Designing a minibinder for a SET domain methyltransferase

A phenylalanine stands out among the many charged residues at this site. It sits in a loop of the target, a SET domain-containing protein-lysine N-methyltransferase, where the starting minibinder gathers an isoleucine, a proline and a leucine around it. The strands of the 94-residue binder also lie against a target helix rich in glutamate and lysine. Every structure and binding effect described here is predicted by computation, not measured.

Target sequence: MVKLRIERSRIHGSGVFADEDIPKGTKVIEYVGEKITKEEGAKREEEQMKKAKHGEGTVYIFELDDKWDIDGDVPYNDARFINHSCDPNCEVEIKDGHIWIIALRDIKKGEELSYDYGFDLEFYQQFPCRCGSPKCVGFIVGQEHWDKLPKLKR

Starting binder sequence: QAVATVRIEALDPDDPAERIAAIRAAVAERLAEVGRIPLSVEDNAEPIGPRSLRISLRAEDGEPYYAVLRREGYGRDARGRRVMRFEVYVFEEN

Backbone model:
Amino acid sequence: MVKLRIERSRIHGSGVFADEDIPKGTKVIEYVGEKITKEEGAKREEEQMKKAKHGEGTVYIFELDDKWDIDGDVPYNDARFINHSCDPNCEVEIKDGHIWIIALRDIKKGEELSYDYGFDLEFYQQFPCRCGSPKCVGFIVGQEHWDKLPKLKR
Amino acid sequence: QAVATVRIEALDPDDPAERIAAIRAAVAERLAEVGRIPLSVEDNAEPIGPRSLRISLRAEDGEPYYAVLRREGYGRDARGRRVMRFEVYVFEEN
Repeated sequence: MVKLRIERSRIHGSGVFADEDIPKGTKVIEYVGEKITKEEGAKREEEQMKKAKHGEGTVYIFELDDKWDIDGDVPYNDARFINHSCDPNCEVEIKDGHIWIIALRDIKKGEELSYDYGFDLEFYQQFPCRCGSPKCVGFIVGQEHWDKLPKLKR
Repeated sequence: QAVATVRIEALDPDDPAERIAAIRAAVAERLAEVGRIPLSVEDNAEPIGPRSLRISLRAEDGEPYYAVLRREGYGRDARGRRVMRFEVYVFEEN
């Protein structure tokens, strides 16, 4: 098991930090939770967003495969605290019934873990990003959409 | 429980506002095809997740419904135009 710490983040709320050096390609932590149907996942996703708009948590629903979602709003899922970054050090891999957070590069002890949340373009202005990266586009929006953003001041 | 589950294709323009309009139009068209509960698409849409959004719906009698749309991916339609594909779950507002 990779050594991790949950602490207050400079990005947003709580964050997950490396408590040892982590080599590139390491499966750092699995995103785990309650296995639910797609229909139940859709309903819970909407309910969780309502709470998040009142400052209570976020949306913790991950699509696992064609049949199932994972509801990560459980006390044993520390991965739910991993924040978004425009220059992340991790990526998400969903394969063979597992959701893995994988190191994209070598991560030094003390670094905060992050991945690209992959938010869609439609509402990007509602989700400001404060990750602090020089590459930051100012919004939590998937990198696949960056070429479609209006030109921004650098 | 969802009162309907359908799939849609919506044109995938670059402009965020045009994407929302395309999605709403595709939902309206698909619900009209299904025809079981006459539902109109209201002029709002809200994000719920990285590839998910909520759209308000209204029945003829004024009862509120909503759709949760989950983007399944992208593709091209029969004419080669880029499309977004969604699975759509329709719920009663309670």

Each variant makes one change to the best design so far and is compared with that design.

A note on Tyr74→Asn: predicted binding goes down. The tyrosine, on the binder's fifth strand, only grazes target Asp120, Glu144 and His145. Asparagine makes a hydrogen bond to Glu144, and binder Arg71 gains a salt bridge to target Glu122, but binder Pro16 and Tyr66 lose their packing against target Tyr124 and Glu46, respectively. The new polar contacts apparently fail to repay those losses, and Tyr74 stays.

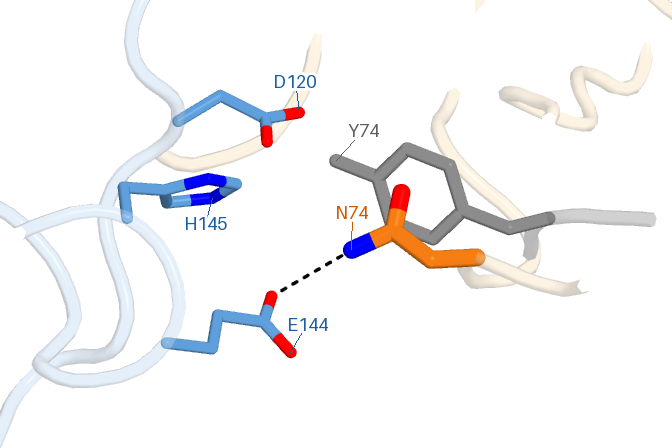
Tyr74→Asn, with the old side chain in gray, the new one in orange, and target Asp120, Glu144 and His145 in blue. Dashes in these pictures mark polar contacts in a single prediction; the text counts only contacts that most of the models share.

With Tyr89→Phe in place, predicted binding rises sharply. On the sixth strand, either ring rests against Lys38, Glu39 and Ala42 of the target helix, so the contacts alone do not explain the gain. The tyrosine hydroxyl makes no hydrogen bond to the target, and removing it may spare the cost of drawing an unpartnered polar group out of water. Phe89 is carried forward.

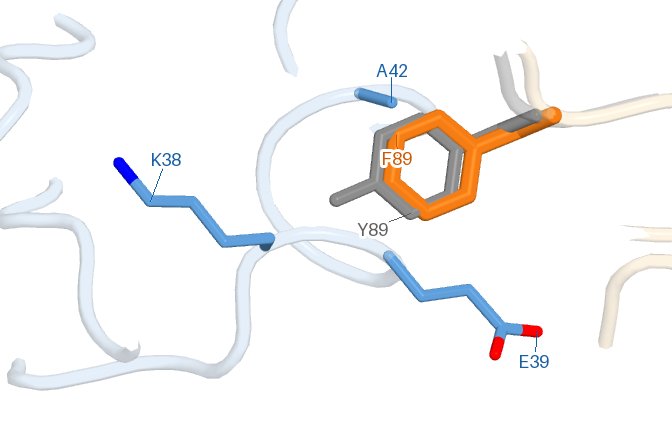
Tyr89→Phe beside target Lys38, Glu39 and Ala42.

The Phe91→Leu variant is assessed next, and its computed binding is weaker than that of the best design so far. Two places along the same strand, phenylalanine lies against target Glu39 and Lys43. Leucine keeps no stable contact, and binder Val68 also loses touch with target Ala42. Glutamate and lysine have nonpolar stems that a ring can cover, and leucine is probably too short to reach them. Phe91 is retained.

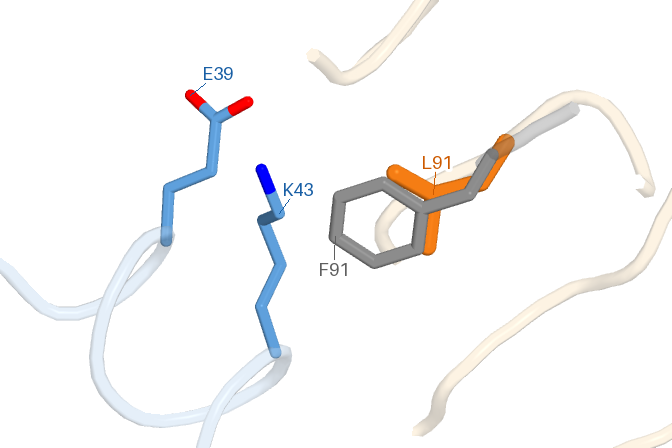
Phe91→Leu beside target Glu39 and Lys43.

Swapping in Gln1→Ser is expected to leave an equally good binder. At the tip of the binder chain, a backbone hydrogen bond to target Glu39 gives way to a glancing contact. Chain ends are often mobile, which may be why this bond counts for little. The design keeps Gln1.

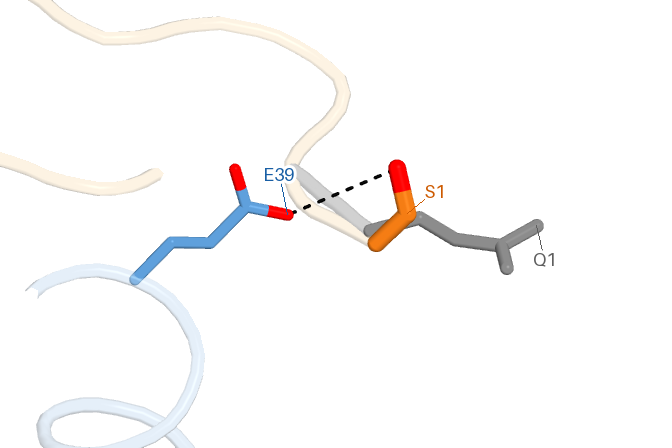
Gln1→Ser beside target Glu39.

As for Pro50→Arg, the binder ends up with better predicted binding. In this binder loop, proline touches target Phe119 and forms a backbone-to-backbone hydrogen bond with target Asp120. Arginine preserves both and reaches on to target Phe62, Tyr115 and Tyr117, hydrogen-bonding to Tyr115. Binder Arg70 also gains packing and a salt bridge with target Glu63. A long side chain with a flat, positive tip plausibly suits this aromatic patch and its acidic surroundings. Arg50 joins Phe89 in the design.

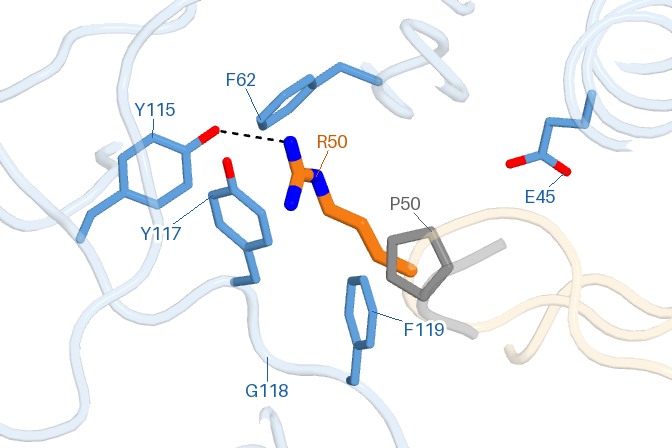
Pro50→Arg among target Glu45, Phe62, Tyr115, Tyr117, Gly118 and Phe119.

A note on Phe91→Trp: modelled binding goes down. Phenylalanine now spans target Glu39, Ala42 and Lys43, whereas tryptophan meets Ala42 and Lys43 but misses Glu39. Since both the smaller leucine and the larger tryptophan fare worse, fit seems to matter more here than sheer hydrophobic bulk. Phe91 stays.

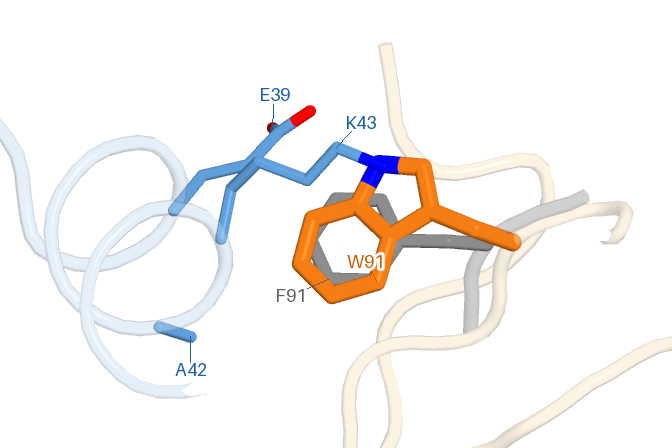
Phe91→Trp beside target Glu39, Ala42 and Lys43.

With Ile20→Gly in place, predicted binding falls. From the binder's first helix, isoleucine presses against target Glu122 and Phe123, the loop phenylalanine introduced earlier. Glycine only brushes Glu122, and nearby binder Asp14 and Pro16 lose contacts too. Binder Ala45 and Leu53 pick up some packing on the target loop, but apparently too little to replace the side chain. Glycine may also loosen the helix, and the change is dropped.

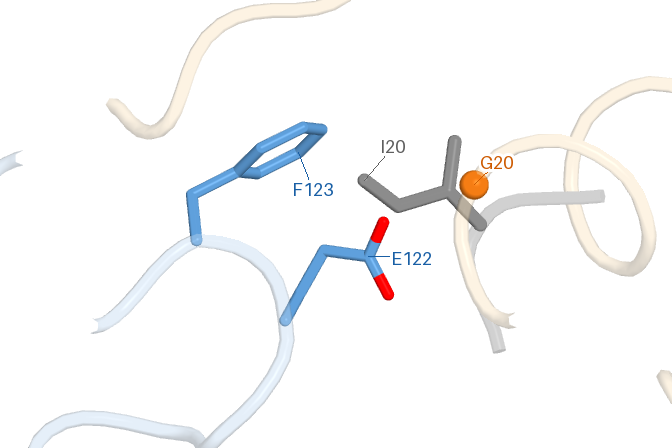
Ile20→Gly beside target Glu122 and Phe123.

The Ile23→Leu variant has computed binding on par with that of the best design so far. One helical turn beyond binder Ile20, isoleucine leans on target Glu122, which leucine hardly reaches. Binder Arg50 also loses its hydrogen bond to target Tyr115. Neither contact appears decisive, and with nothing gained, Ile23 remains.

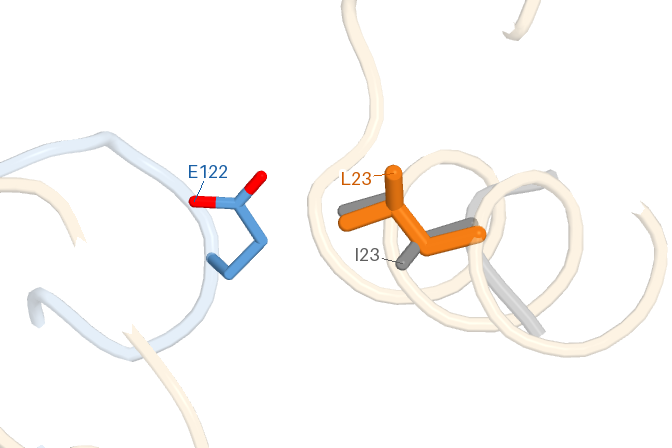
Ile23→Leu beside target Glu122.

Swapping in Arg51→Tyr is predicted to leave a far weaker binder. This loop arginine only skims target Gly118 and Asp120, and tyrosine makes similarly faint contact with target Glu45, Glu63 and Asp120. Binder Asp14 parts from target Lys148, but the contacts hardly account for so large a drop. Charge is a possible cause, since arginine can attract an acidic surface without touching it closely. Arg51 is kept.

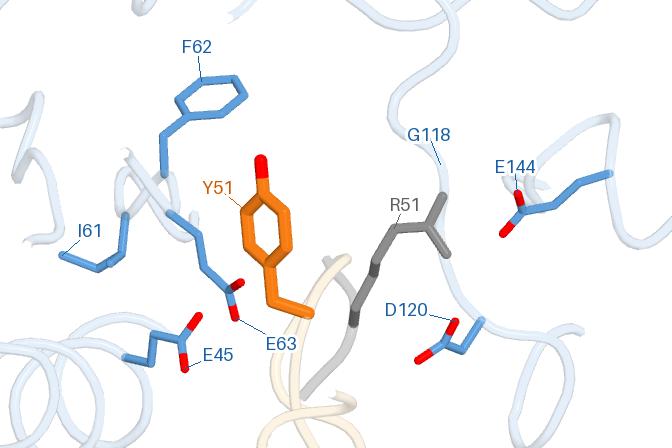
Arg51→Tyr with target Glu45, Ile61, Phe62, Glu63, Gly118, Asp120 and Glu144.

As for Ile20→Val, the binder is expected to bind about as well as before. Valine is one carbon smaller but still meets target Glu122 and Phe123. Set against glycine, this suggests that a branched nonpolar side chain reaching both residues is enough. The design keeps Ile20.

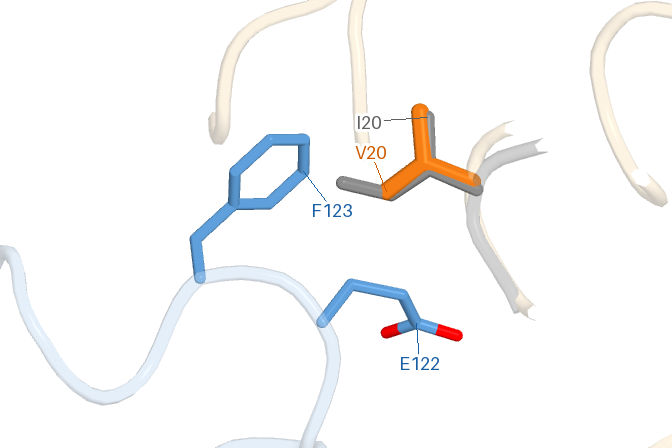
Ile20→Val beside target Glu122 and Phe123.

A note on Ile20→Glu: predicted binding goes down steeply. Glutamate still touches target Phe123 but loses Glu122, and binder Asp14 and Pro16 shed the same contacts as they do with glycine. The larger penalty probably comes from placing a negative charge beside a target glutamate and against a nonpolar ring. Ile20 again stays.

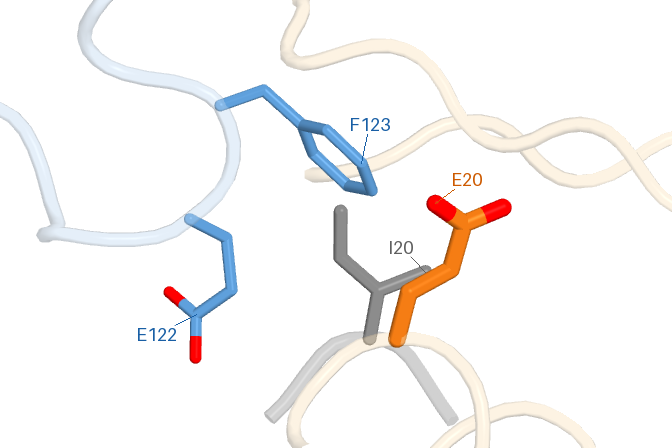
Ile20→Glu beside target Glu122 and Phe123.

With Ala45→Val in place, modelled binding stays level. On the binder's third strand, alanine just reaches target Phe123, while valine settles against it. Other binder side chains already surround that ring, so further cover may add little. The change is not adopted.

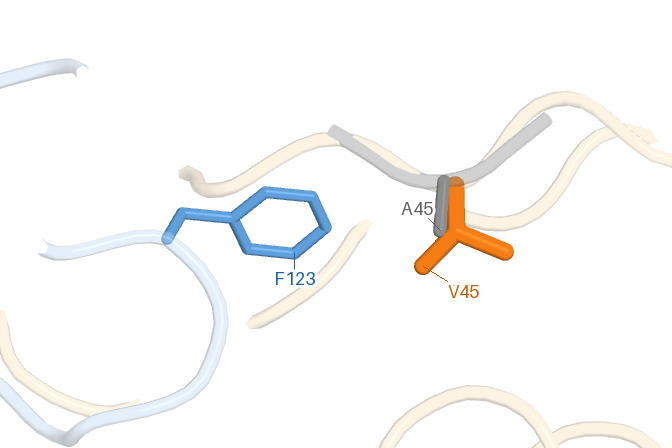
Ala45→Val beside target Phe123.

The Phe89→Val variant has predicted binding far weaker than that of the best design so far. Where the ring spans target Lys38, Glu39 and Ala42, valine reaches only Ala42. Across the interface, binder Asp14 and Pro16 also lose packing, although Arg19 gains a salt bridge to target Asp120. Together with the tyrosine result, this points to a need for a broad ring without a polar tip. Phe89 is retained.

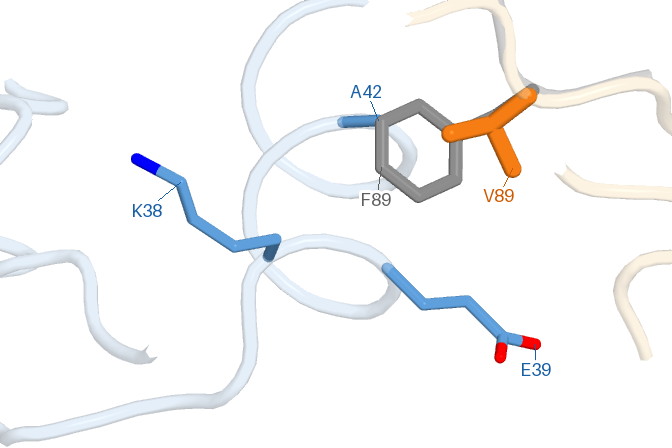
Phe89→Val beside target Lys38, Glu39 and Ala42.

Swapping in Asp14→His leaves a binder predicted to be about equally good. The loop aspartate rests against target Lys148, whereas histidine finds no lasting partner. Binder Pro16 loses target Glu122 and Tyr124, while binder Arg19 gains a salt bridge to target Asp120. The same shifts accompany Phe89→Val, which suggests that the damage there comes mainly from the missing ring. Asp14 remains.

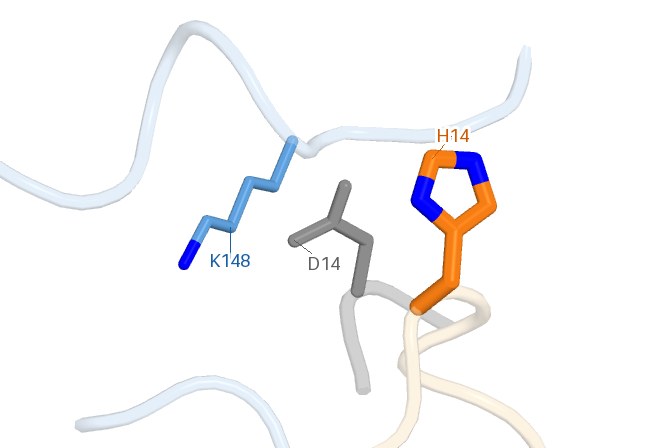
Asp14→His beside target Lys148.

As for Ala2→Val, the binder ends up with worse computed binding. Near the start of the chain, alanine both touches target Glu39 and hydrogen-bonds to it through the backbone. Valine keeps the touch but loses the bond, and binder Arg70 loses its hydrogen bond to the backbone of target Lys38. The branched side chain may disturb how this edge sits on the target helix. Ala2 stays.

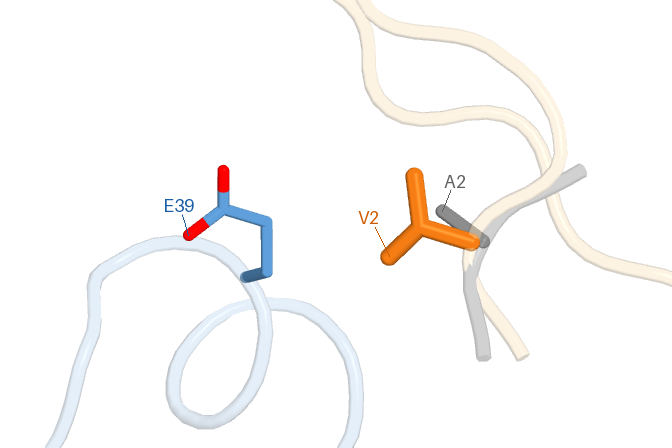
Ala2→Val beside target Glu39.

A note on Ser52→Tyr: predicted binding goes down a long way. Serine, on the fourth strand, hydrogen-bonds to target Glu45. Tyrosine trades that for a bond to target Asp69 and packing against Gly41, Ala42 and Glu45 of the target helix. Binder Arg50 and Arg70 rearrange, gaining other contacts but losing their respective hydrogen bonds to target Tyr115 and the Lys38 backbone. Despite its added contacts, the ring probably crowds a snug polar network. Ser52 is kept.

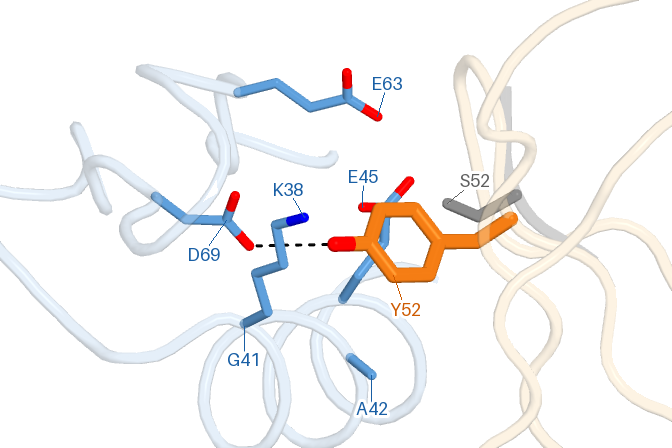
Ser52→Tyr among target Lys38, Gly41, Ala42, Glu45, Glu63 and Asp69.

With Ile48→Ala in place, predicted binding rises. On the third strand, isoleucine meets target Glu46 and Met49, and alanine keeps only Glu46. Binder Pro47 takes over the contact with Met49, and binder Arg50 gains a hydrogen bond to the backbone of target Val59, though binder Arg70 loses its salt bridge to target Glu63. The smaller side chain may let its neighbours settle more comfortably against the target. Ala48 is carried forward.

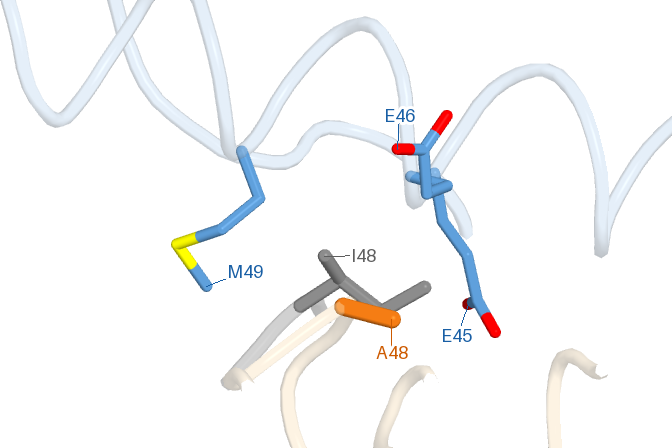
Ile48→Ala beside target Glu45, Glu46 and Met49.

The best design overall is Ile48→Ala/Pro50→Arg/Tyr89→Phe. It is predicted to bind far better than the starting design, and its interface is modelled with confidence.

Final binder sequence: QAVATVRIEALDPDDPAERIAAIRAAVAERLAEVGRIPLSVEDNAEPAGRRSLRISLRAEDGEPYYAVLRREGYGRDARGRRVMRFEVFVFEEN

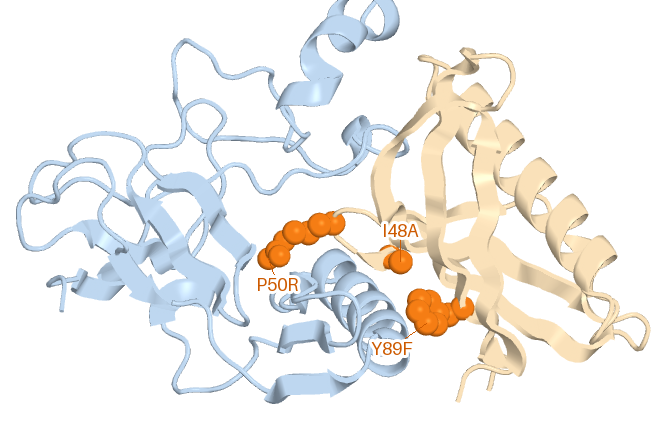
The final complex, with the target in pale blue, the binder in pale orange, and the side chains of binder Ala48, Arg50 and Phe89 as orange spheres.

Along the target helix, the predictions favor phenylalanine at binder positions 89 and 91, covering the stretch from target Lys38 to Lys43. Smaller aliphatic residues do worse at both, as do tyrosine at 89 and tryptophan at 91. Elsewhere against this helix they favor small binder residues: alanine at 2 and 48, and a serine at 52 that hydrogen-bonds to target Glu45. Extra bulk at these positions is best avoided, even when it adds contacts.

At the target loops, the predictions favor arginine at binder position 50, reaching target Phe62, Phe119 and nearby backbone, and another at 51, facing acidic residues. Binder Arg19, Arg54, Arg70 and Arg71 also form salt bridges, though no variant tests them directly. Against target Glu122 and Phe123, they favor a branched nonpolar side chain at binder position 20, either isoleucine or valine, and warn against glycine and especially against a negative charge.